Mutating a minibinder against an XRE family transcriptional regulator

The starting design was a three-helix minibinder of 93 residues, which laid its second and third helices against a largely helical surface of an XRE family transcriptional regulator from Cyanophyceae. All structures and binding changes described here were predicted by computation, not observed in experiments.

Target sequence: MYASLPRRQRKRHHRVDEIKVLPLEPSEFCKRWVDMPPEERGYYKVCVKAPAAATGLSERTVQGWGKNFEKRPDYVLNILRKEDILNQIRKLVLPPDAIKE

Starting binder sequence: DEEEEEEEEEEGLSLEEKLEILLEAKGIYMKLLEIQQEKLKEELKKLAEEEDGDEAKNKIKAIKAAKASAVTQRKRLLEYFEIIFKLAEKESQ

Co-folded model of the target and the binder:
């Protein structure tokens, strides 16, 4: 049903085509929402904070998932997809200038 | 010569278009919420059957925090809907 949105093909029919029902791994969540280059010092520290805030879990718990967060519990995946959806909705309803930072 | 203005113009959806996207996103969100609640119930059930002392207690505590986070996520969704509805109400005046 949903496919990755291949570019904003001017179709504006499915702006939410990137909103997927599929689970979202913590590493991918961070690629989408942590506004830092992965090479920058401190990237991992910020990446720990973002899933922790989204799930309500402690940063220590998230750190225990490994550097690529591969050891996460299964139940966090849909929480992160929901947070992804909320973040996209926030961009939709709030001023665009606040988002470009 | 503001490229950002041009990009915002490309993203400058009407209020009606934004509401349409928001309703679709809400549907997907509610489906994910239902799946998550089921998974958390099953995980708690397994932990209740596996008496493990400290490890089980820590996992149960984490799941309770995750359940509380889901309540906060839903409140945020409702706030975003309220923002859009208020803008639509204002535009209809």
């Amino acid at each position: 049903m949903y496919a990755s949105l291949p570019r904003r093909q001017r179709k504006r029919h499915h702006r939410v085509d990137e909103i997927k029902v599929l689970p979202l791994e913590p590493s991918e969540f961070c690629k989408r929402w942590v506004d830092m280059p992965p090479e920058e010092r401190g990237y991992y520290k910020v990446c720990v904070k973002a899933p922790a805030a989204a799930t309500g879990l402690s940063e220590r718990t998230v750190q225990g998932w490994g550097k690529n967060f591969e050891k996460r519990p299964d139940y966090v995946l849909n929480i992160l997809r929901k947070e992804d959806i909320l973040n996209q909705i926030r961009k939709l309803v709030l001023p665009p200038d606040a988002i470009k930072e | 010569d503001e490229e950002e203005e041009e990009e915002e113009e490309e993203e400058g959806l009407s209020l009606e278009e934004k509401l349409e996207i928001l309703l679709e996103a809400k549907g997907i969100y509610m489906k994910l919420l239902e799946i998550q609640q089921e998974k958390l119930k099953e995980e708690l059930k397994k932990l209740a059957e596996e008496e493990d002392g400290d490890e089980a207690k820590n996992k149960i505590k984490a799941i309770k925090a995750a359940k509380a986070s889901a309540v906060t996520q839903r409140k945020r969704l409702l706030e975003y809907f309220e923002i859009i509805f208020k803008l639509a109400e204002k535009e209809s005046q």

From the binder's second helix, Ala25 rested on target Ile89, Tyr29 lay against target Lys82 and Leu86, and Gln36 hydrogen-bonded to that same lysine. From the third helix, Gln73 hydrogen-bonded to the target's Lys82, Glu83 and Ile79 backbone, while Arg76 formed a salt bridge with target Glu83. Further along, binder Tyr80, Ile83 and Ile84 gathered around target Val93. Each new design was built from, and compared with, the best one so far, called the reference.

The binder with E24Q and K39M was predicted to roughly match the reference. In the second helix, Gln24 gave up a faint contact with target Val16, while Met39 kept the lysine's contact with target Tyr75 and added Asp74. Methionine probably stood in for the hydrocarbon stem of lysine. Neither mutation was kept.

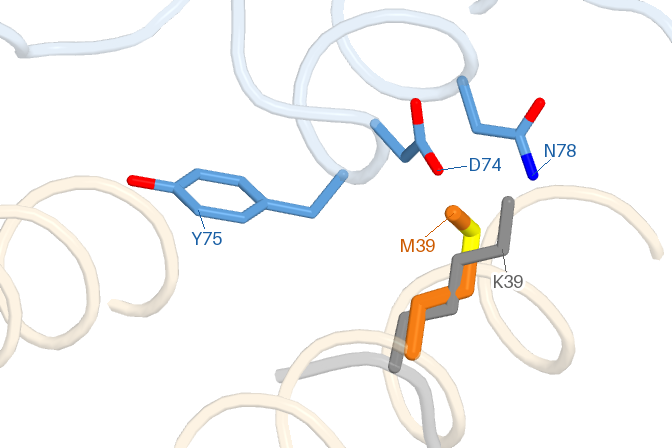
K39M beside target Asp74, Tyr75 and Asn78, with the old side chain in gray, the new one in orange and target residues in blue. Here and below, any dashes link polar atoms that lie close in one sampled model; only those that persist from model to model count as bonds in the text.

For the K57A and Y80L variant, the modelled interface bound worse. Binder position 57 had no stable contact either way. Leu80 kept target Ile89 and Arg90 and reached Leu94, but lost the tyrosine's contacts with Leu86 and Val93. The smaller side chain seemed to cover this hydrophobic patch less well, and the reference stood.

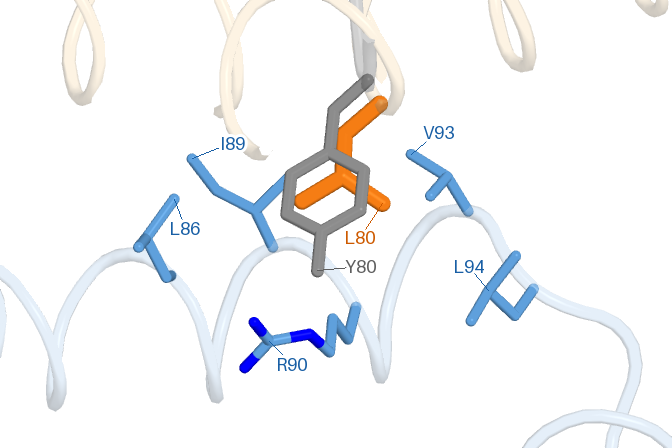
Y80L among target Leu86, Ile89, Arg90, Val93 and Leu94.

In simulations of the complex, the E4D, A25E and E43Q variant was predicted to bind far less favorably than the reference. It had no reliable pose, so only the old contacts offered clues. Binder Glu4 had been off the interface, Glu43 against target Tyr75, and Ala25 against target Ile89. Placing a charge against that isoleucine was a plausible cause, since a carboxylate is costly to remove from water.

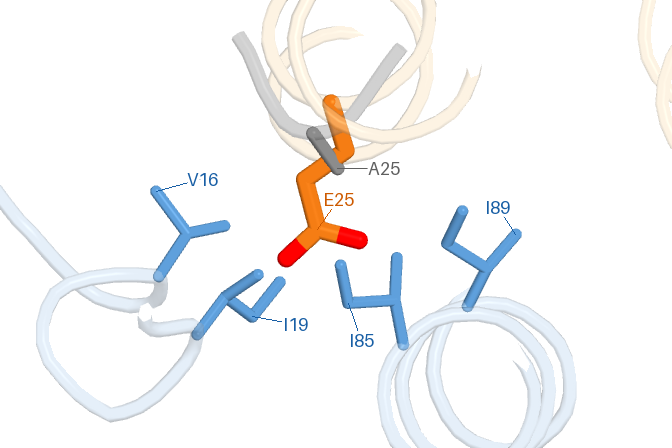
A25E laid onto the reference pose, near target Val16, Ile19, Ile85 and Ile89.

The binder was changed by E4Q, E8N and I84Q, and severe impairment of predicted binding followed. The variant could not be placed with confidence. The two first-helix glutamates had made no lasting contacts, whereas binder Ile84 had sat on target Val93. Suspicion therefore fell on putting a polar amide at a hydrophobic contact, although I84Q was not tested alone.

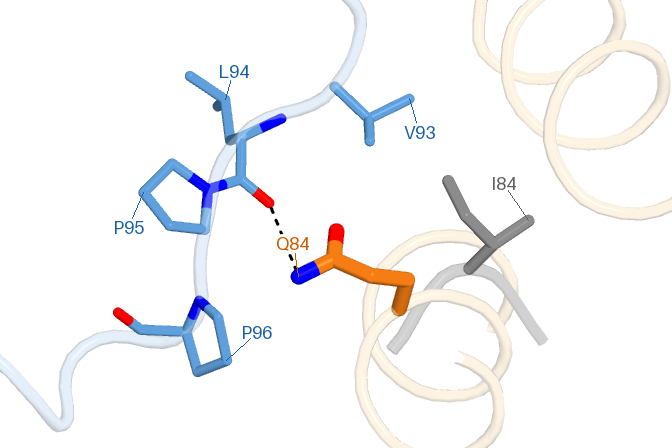
I84Q near target Val93, Leu94, Pro95 and Pro96.

The binder with E24Y, Q36M and A66S was predicted to underperform the reference by a wide margin, and its pose was uncertain. Binder Glu24 and Ala66 had only grazed the target, while Gln36 had made a hydrogen bond to target Lys82 that methionine would replace poorly. The bulk of tyrosine or the polarity of serine could also have contributed.

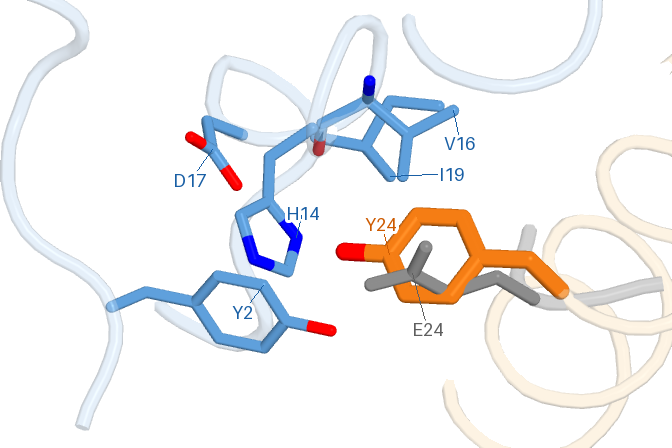
E24Y laid onto the reference pose, near target His14, Val16, Asp17 and Ile19.

For the L13S, I35Y and Y80V variant, computed binding was much worse, with no dependable pose. The binder's loop residue Leu13 had brushed target Leu92, and its Ile35 had brushed target Asn78. Binder Tyr80 had much more to lose, and a short, branched valine probably could not span the patch that the ring had covered.

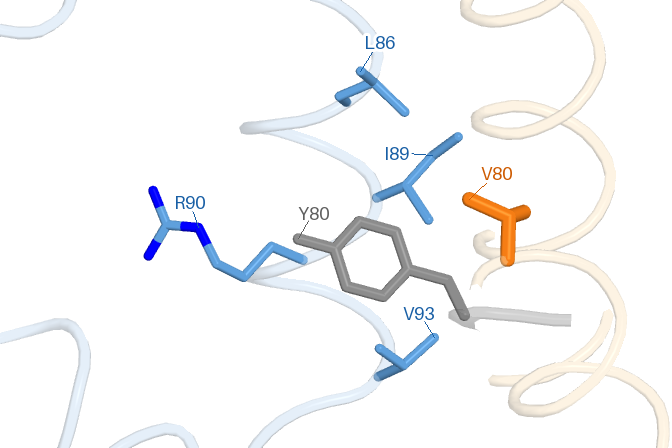
Y80V laid onto the reference pose, with target Leu86, Ile89, Arg90 and Val93.

In simulations, the E10D, Q36W and Q73L variant had far less favorable computed binding and found no convincing position. Binder Glu10 had been outside the interface, but both glutamines had hydrogen-bonded to target Lys82, and Gln73 also to the target's Glu83 and Ile79 backbone. Hydrophobic replacements likely left these polar groups short of partners.

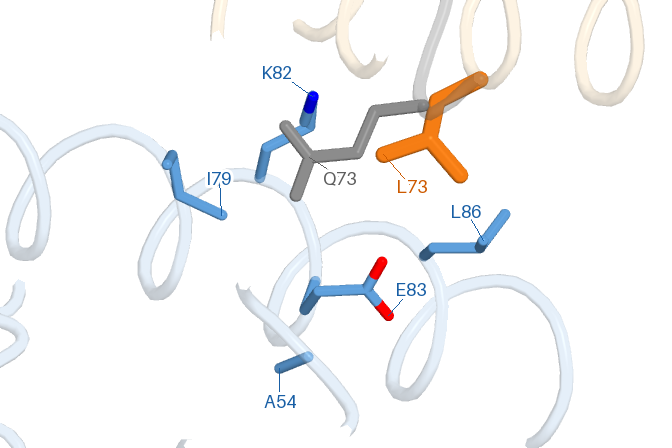
Q73L among target Ile79, Lys82, Glu83 and Leu86.

The starting design, still the reference, was changed by Y29F and A62G, and predicted binding was enhanced. Without the hydroxyl, binder Phe29 kept target Lys82 and Leu86 and added Ile85, suggesting that a plain ring suited this nonpolar spot. Binder Gly62 only skimmed target Tyr75, and binder Gln36 shifted toward target Asn78, losing its bond to Lys82. The two mutations were not separated, and both passed into the new reference.

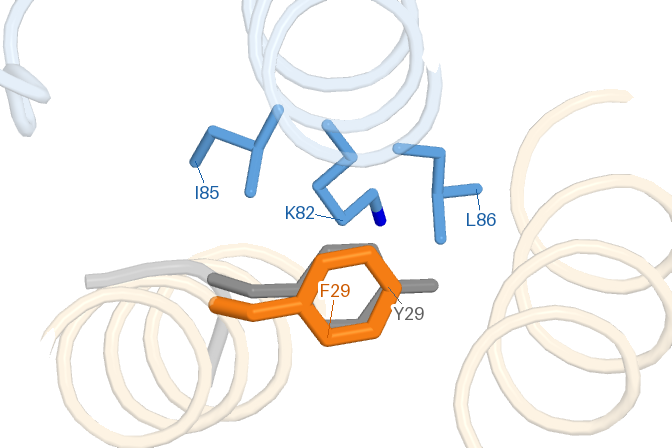
Y29F against target Lys82, Ile85 and Leu86.

The binder with E9L and Q73W was predicted to fall far short of the reference, and no trustworthy pose emerged. Binder Glu9 had no regular partner, whereas Gln73 had still bonded to the target's Glu83 and Ile79 backbone. Tryptophan was probably too bulky for this site and unable to reproduce those bonds.

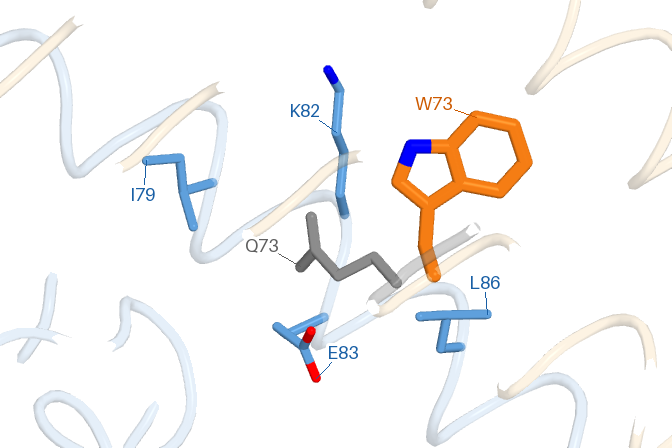
Q73W beside target Ile79, Lys82, Glu83 and Leu86.

For the F29K, I35V and Q73E variant, modelled binding was far worse, leaving the pose unresolved. Binder Ile35 had been peripheral, but the other mutations put charges in the middle of the interface. In the old arrangement, binder Lys29 would have faced target Lys82, and binder Glu73 target Glu83, so repulsion between like charges was a reasonable explanation.

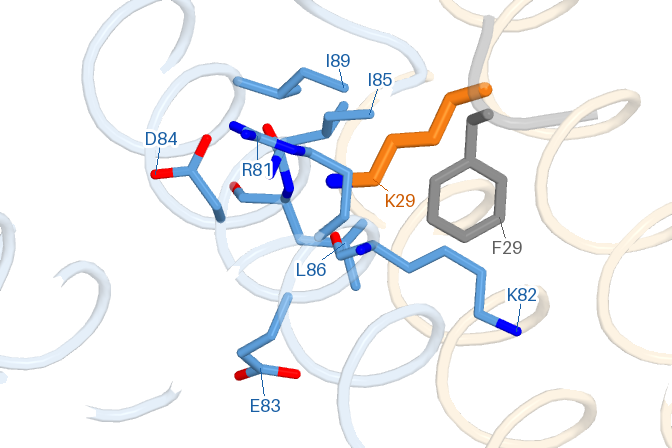
F29K laid onto the reference pose, near target Arg81, Lys82, Ile85 and Leu86.

In the simulated complex, the E9G, F29L and L87R variant was predicted to bind less favorably than the reference. Binder Leu29 met target Lys82, Ile85 and Leu86 just as phenylalanine had, binder Arg87 stayed at the fringe, and Gly9 made no steady contact. Hydrogen bonds even appeared elsewhere, so the contacts did not explain the decline. Leucine may have filled the site less completely than a ring.

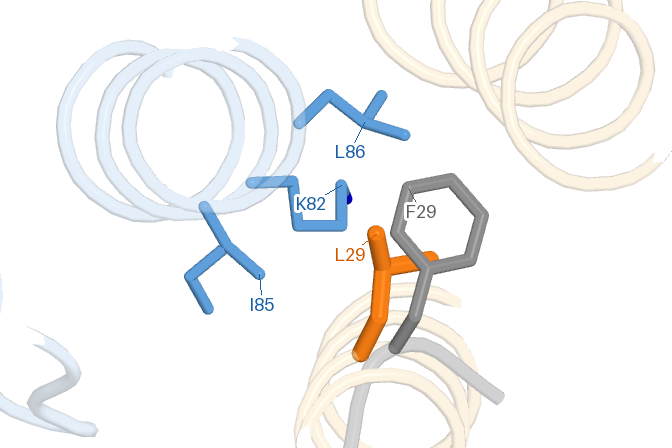
F29L against target Lys82, Ile85 and Leu86.

Changing the binder by E11Y, Q36Y and S69L greatly impaired predicted binding. Binder Tyr11 grazed target Pro96, Tyr36 kept the glutamine's contact with target Asn78, and Leu69 added target Thr55 to Ile79. Elsewhere, binder Ile84 lost target Val93. These modest shifts did not account for so large a drop, though the added bulk may have hindered close seating of the helices.

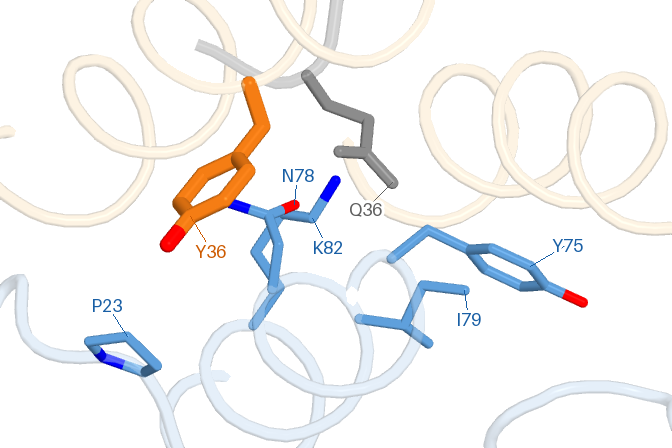
Q36Y near target Tyr75, Asn78, Ile79 and Lys82.

The binder with E2N, A25L and I28N was predicted to outbind the reference. Where alanine had reached only target Ile89, binder Leu25 also met Ile85 and Gln88. Binder Asn28 traded packing against target Ile19 and Val21 for contact with Val16 and a hydrogen bond to its backbone, while binder Asn2 stayed clear. Fuller hydrophobic packing, the new bond or both may have helped. All three mutations were carried forward.

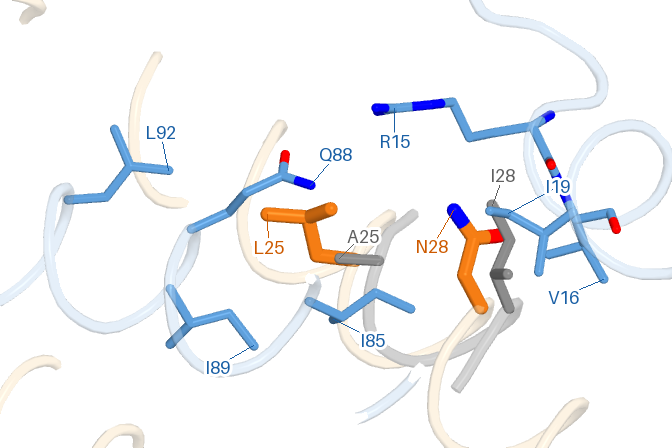
I28N and A25L with target Val16, Ile19, Ile85, Gln88 and Ile89.

For the F29H, A65Q and Y80F variant, the computed interface bound worse. Binder His29 kept the same neighbors, Gln65 added a hydrogen bond to the backbone of target Thr55, and Phe80 picked up target Val93. Against these apparent gains, binder Arg76 came close to the like-charged target Arg90. That repulsion, histidine's greater polarity or the missing tyrosine hydroxyl could each have played a part.

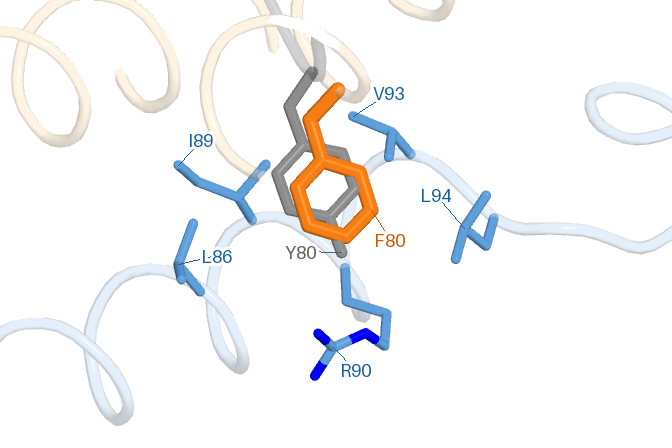
Y80F among target Leu86, Ile89, Arg90, Val93 and Leu94.

In simulations, the L13F, I83F and I84K variant was predicted to bind less favorably than the reference. Binder Phe13 remained marginal, Phe83 kept target Val93 and added Leu94, and Lys84 still lay on that valine. No lost contact explained the result, but a charged residue at binder position 84 may have suited its hydrophobic partner poorly, as suspected earlier for glutamine.

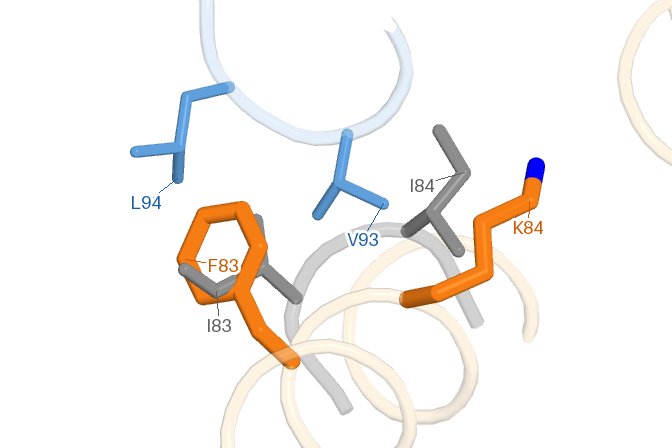
I83F and I84K beside target Val93 and Leu94.

The binder with I21L, K61G and R76V was predicted to underperform the reference. Binder Leu21 preserved the contact with target Leu92, but Gly61 lost the lysine's hydrogen bond to target Thr61. Binder Val76 still touched target Leu86 but could not form the salt bridge with Glu83. Either polar loss may have mattered, as may glycine's tendency to loosen a helix.

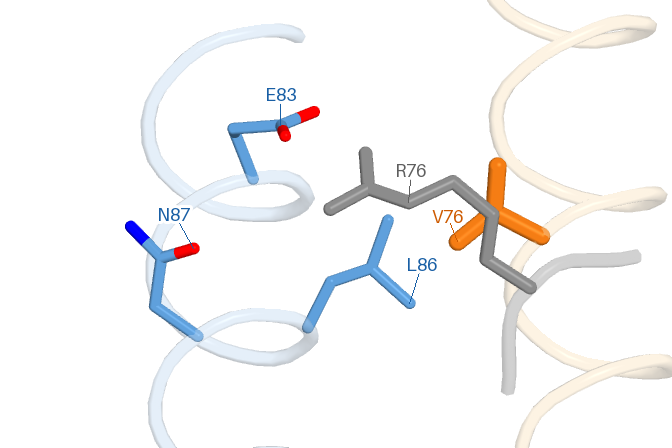
R76V near target Glu83, Leu86 and Asn87.

The binder was changed by L32V, A65T and A66I, and the prediction was stronger binding. Binder Val32 kept target Asn78, Arg81 and Lys82 and gained Val21, though it lost a backbone hydrogen bond. Binder Thr65 held target Leu57 and exchanged Tyr75 for Gly56. Whereas binder Ala66 had scarcely reached target Ile79, isoleucine nestled among Thr55, Leu57, Tyr75 and Ile79. Filling that hollow was a likely benefit, though not isolated from the others. All three mutations were kept.

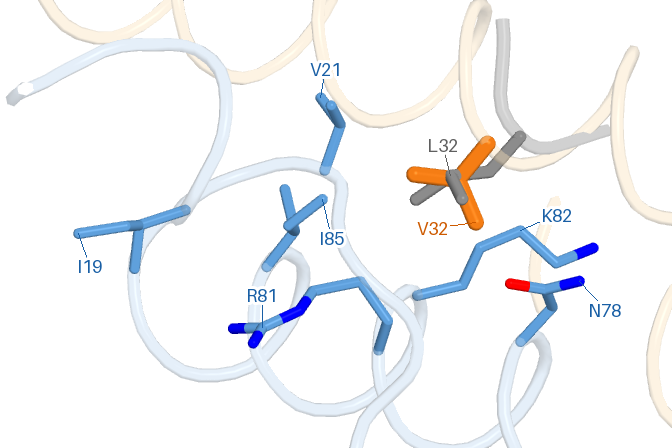
L32V with target Val21, Asn78, Arg81 and Lys82.

This design was the best overall and was predicted to bind far better than the start, with a confidently modelled interface. It carried E2N, A25L, I28N, Y29F, L32V, A62G, A65T and A66I.

Final binder sequence: DNEEEEEEEEEGLSLEEKLEILLELKGNFMKVLEIQQEKLKEELKKLAEEEDGDEAKNKIKGIKTIKASAVTQRKRLLEYFEIIFKLAEKESQ

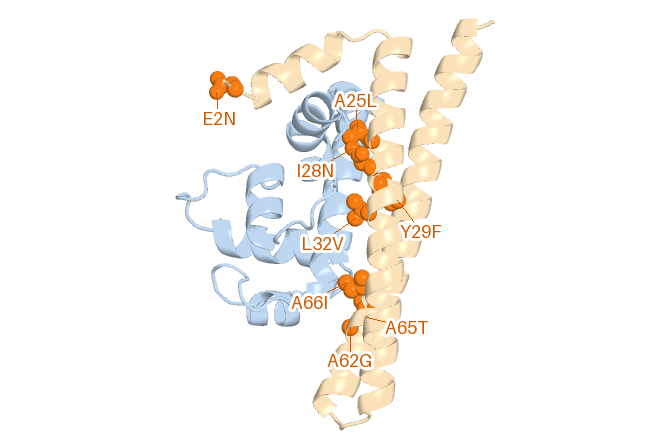
The whole final complex, with the target in pale blue, the binder in pale orange and side chains that differ from the start as orange spheres.

Because mutations came in groups, the preferences of single positions remained inferences. The predictions favored hydrophobic cover for the target's Ile85, Leu86, Ile89 and Val93, supplied by a binder with leucine at 25, phenylalanine at 29, tyrosine at 80 and isoleucines at 83 and 84. They also favored a design with a compact valine at binder position 32 and an isoleucine at 66 filling the hollow by target Leu57 and Tyr75. Around target Lys82 and Glu83 they favored polar partners, namely binder Gln36, Gln73 and Arg76.

The binder changes to avoid, judging by the predictions, were a charge at 25 or 29, hydrophobic or aromatic replacements for either glutamine, an acid at 73, loss of the salt bridge at 76, smaller side chains at 80 and polar ones at 84. Extra contacts alone did not ensure better predicted binding, which appeared to need side chains matching both the shape and the polarity of the surface they faced.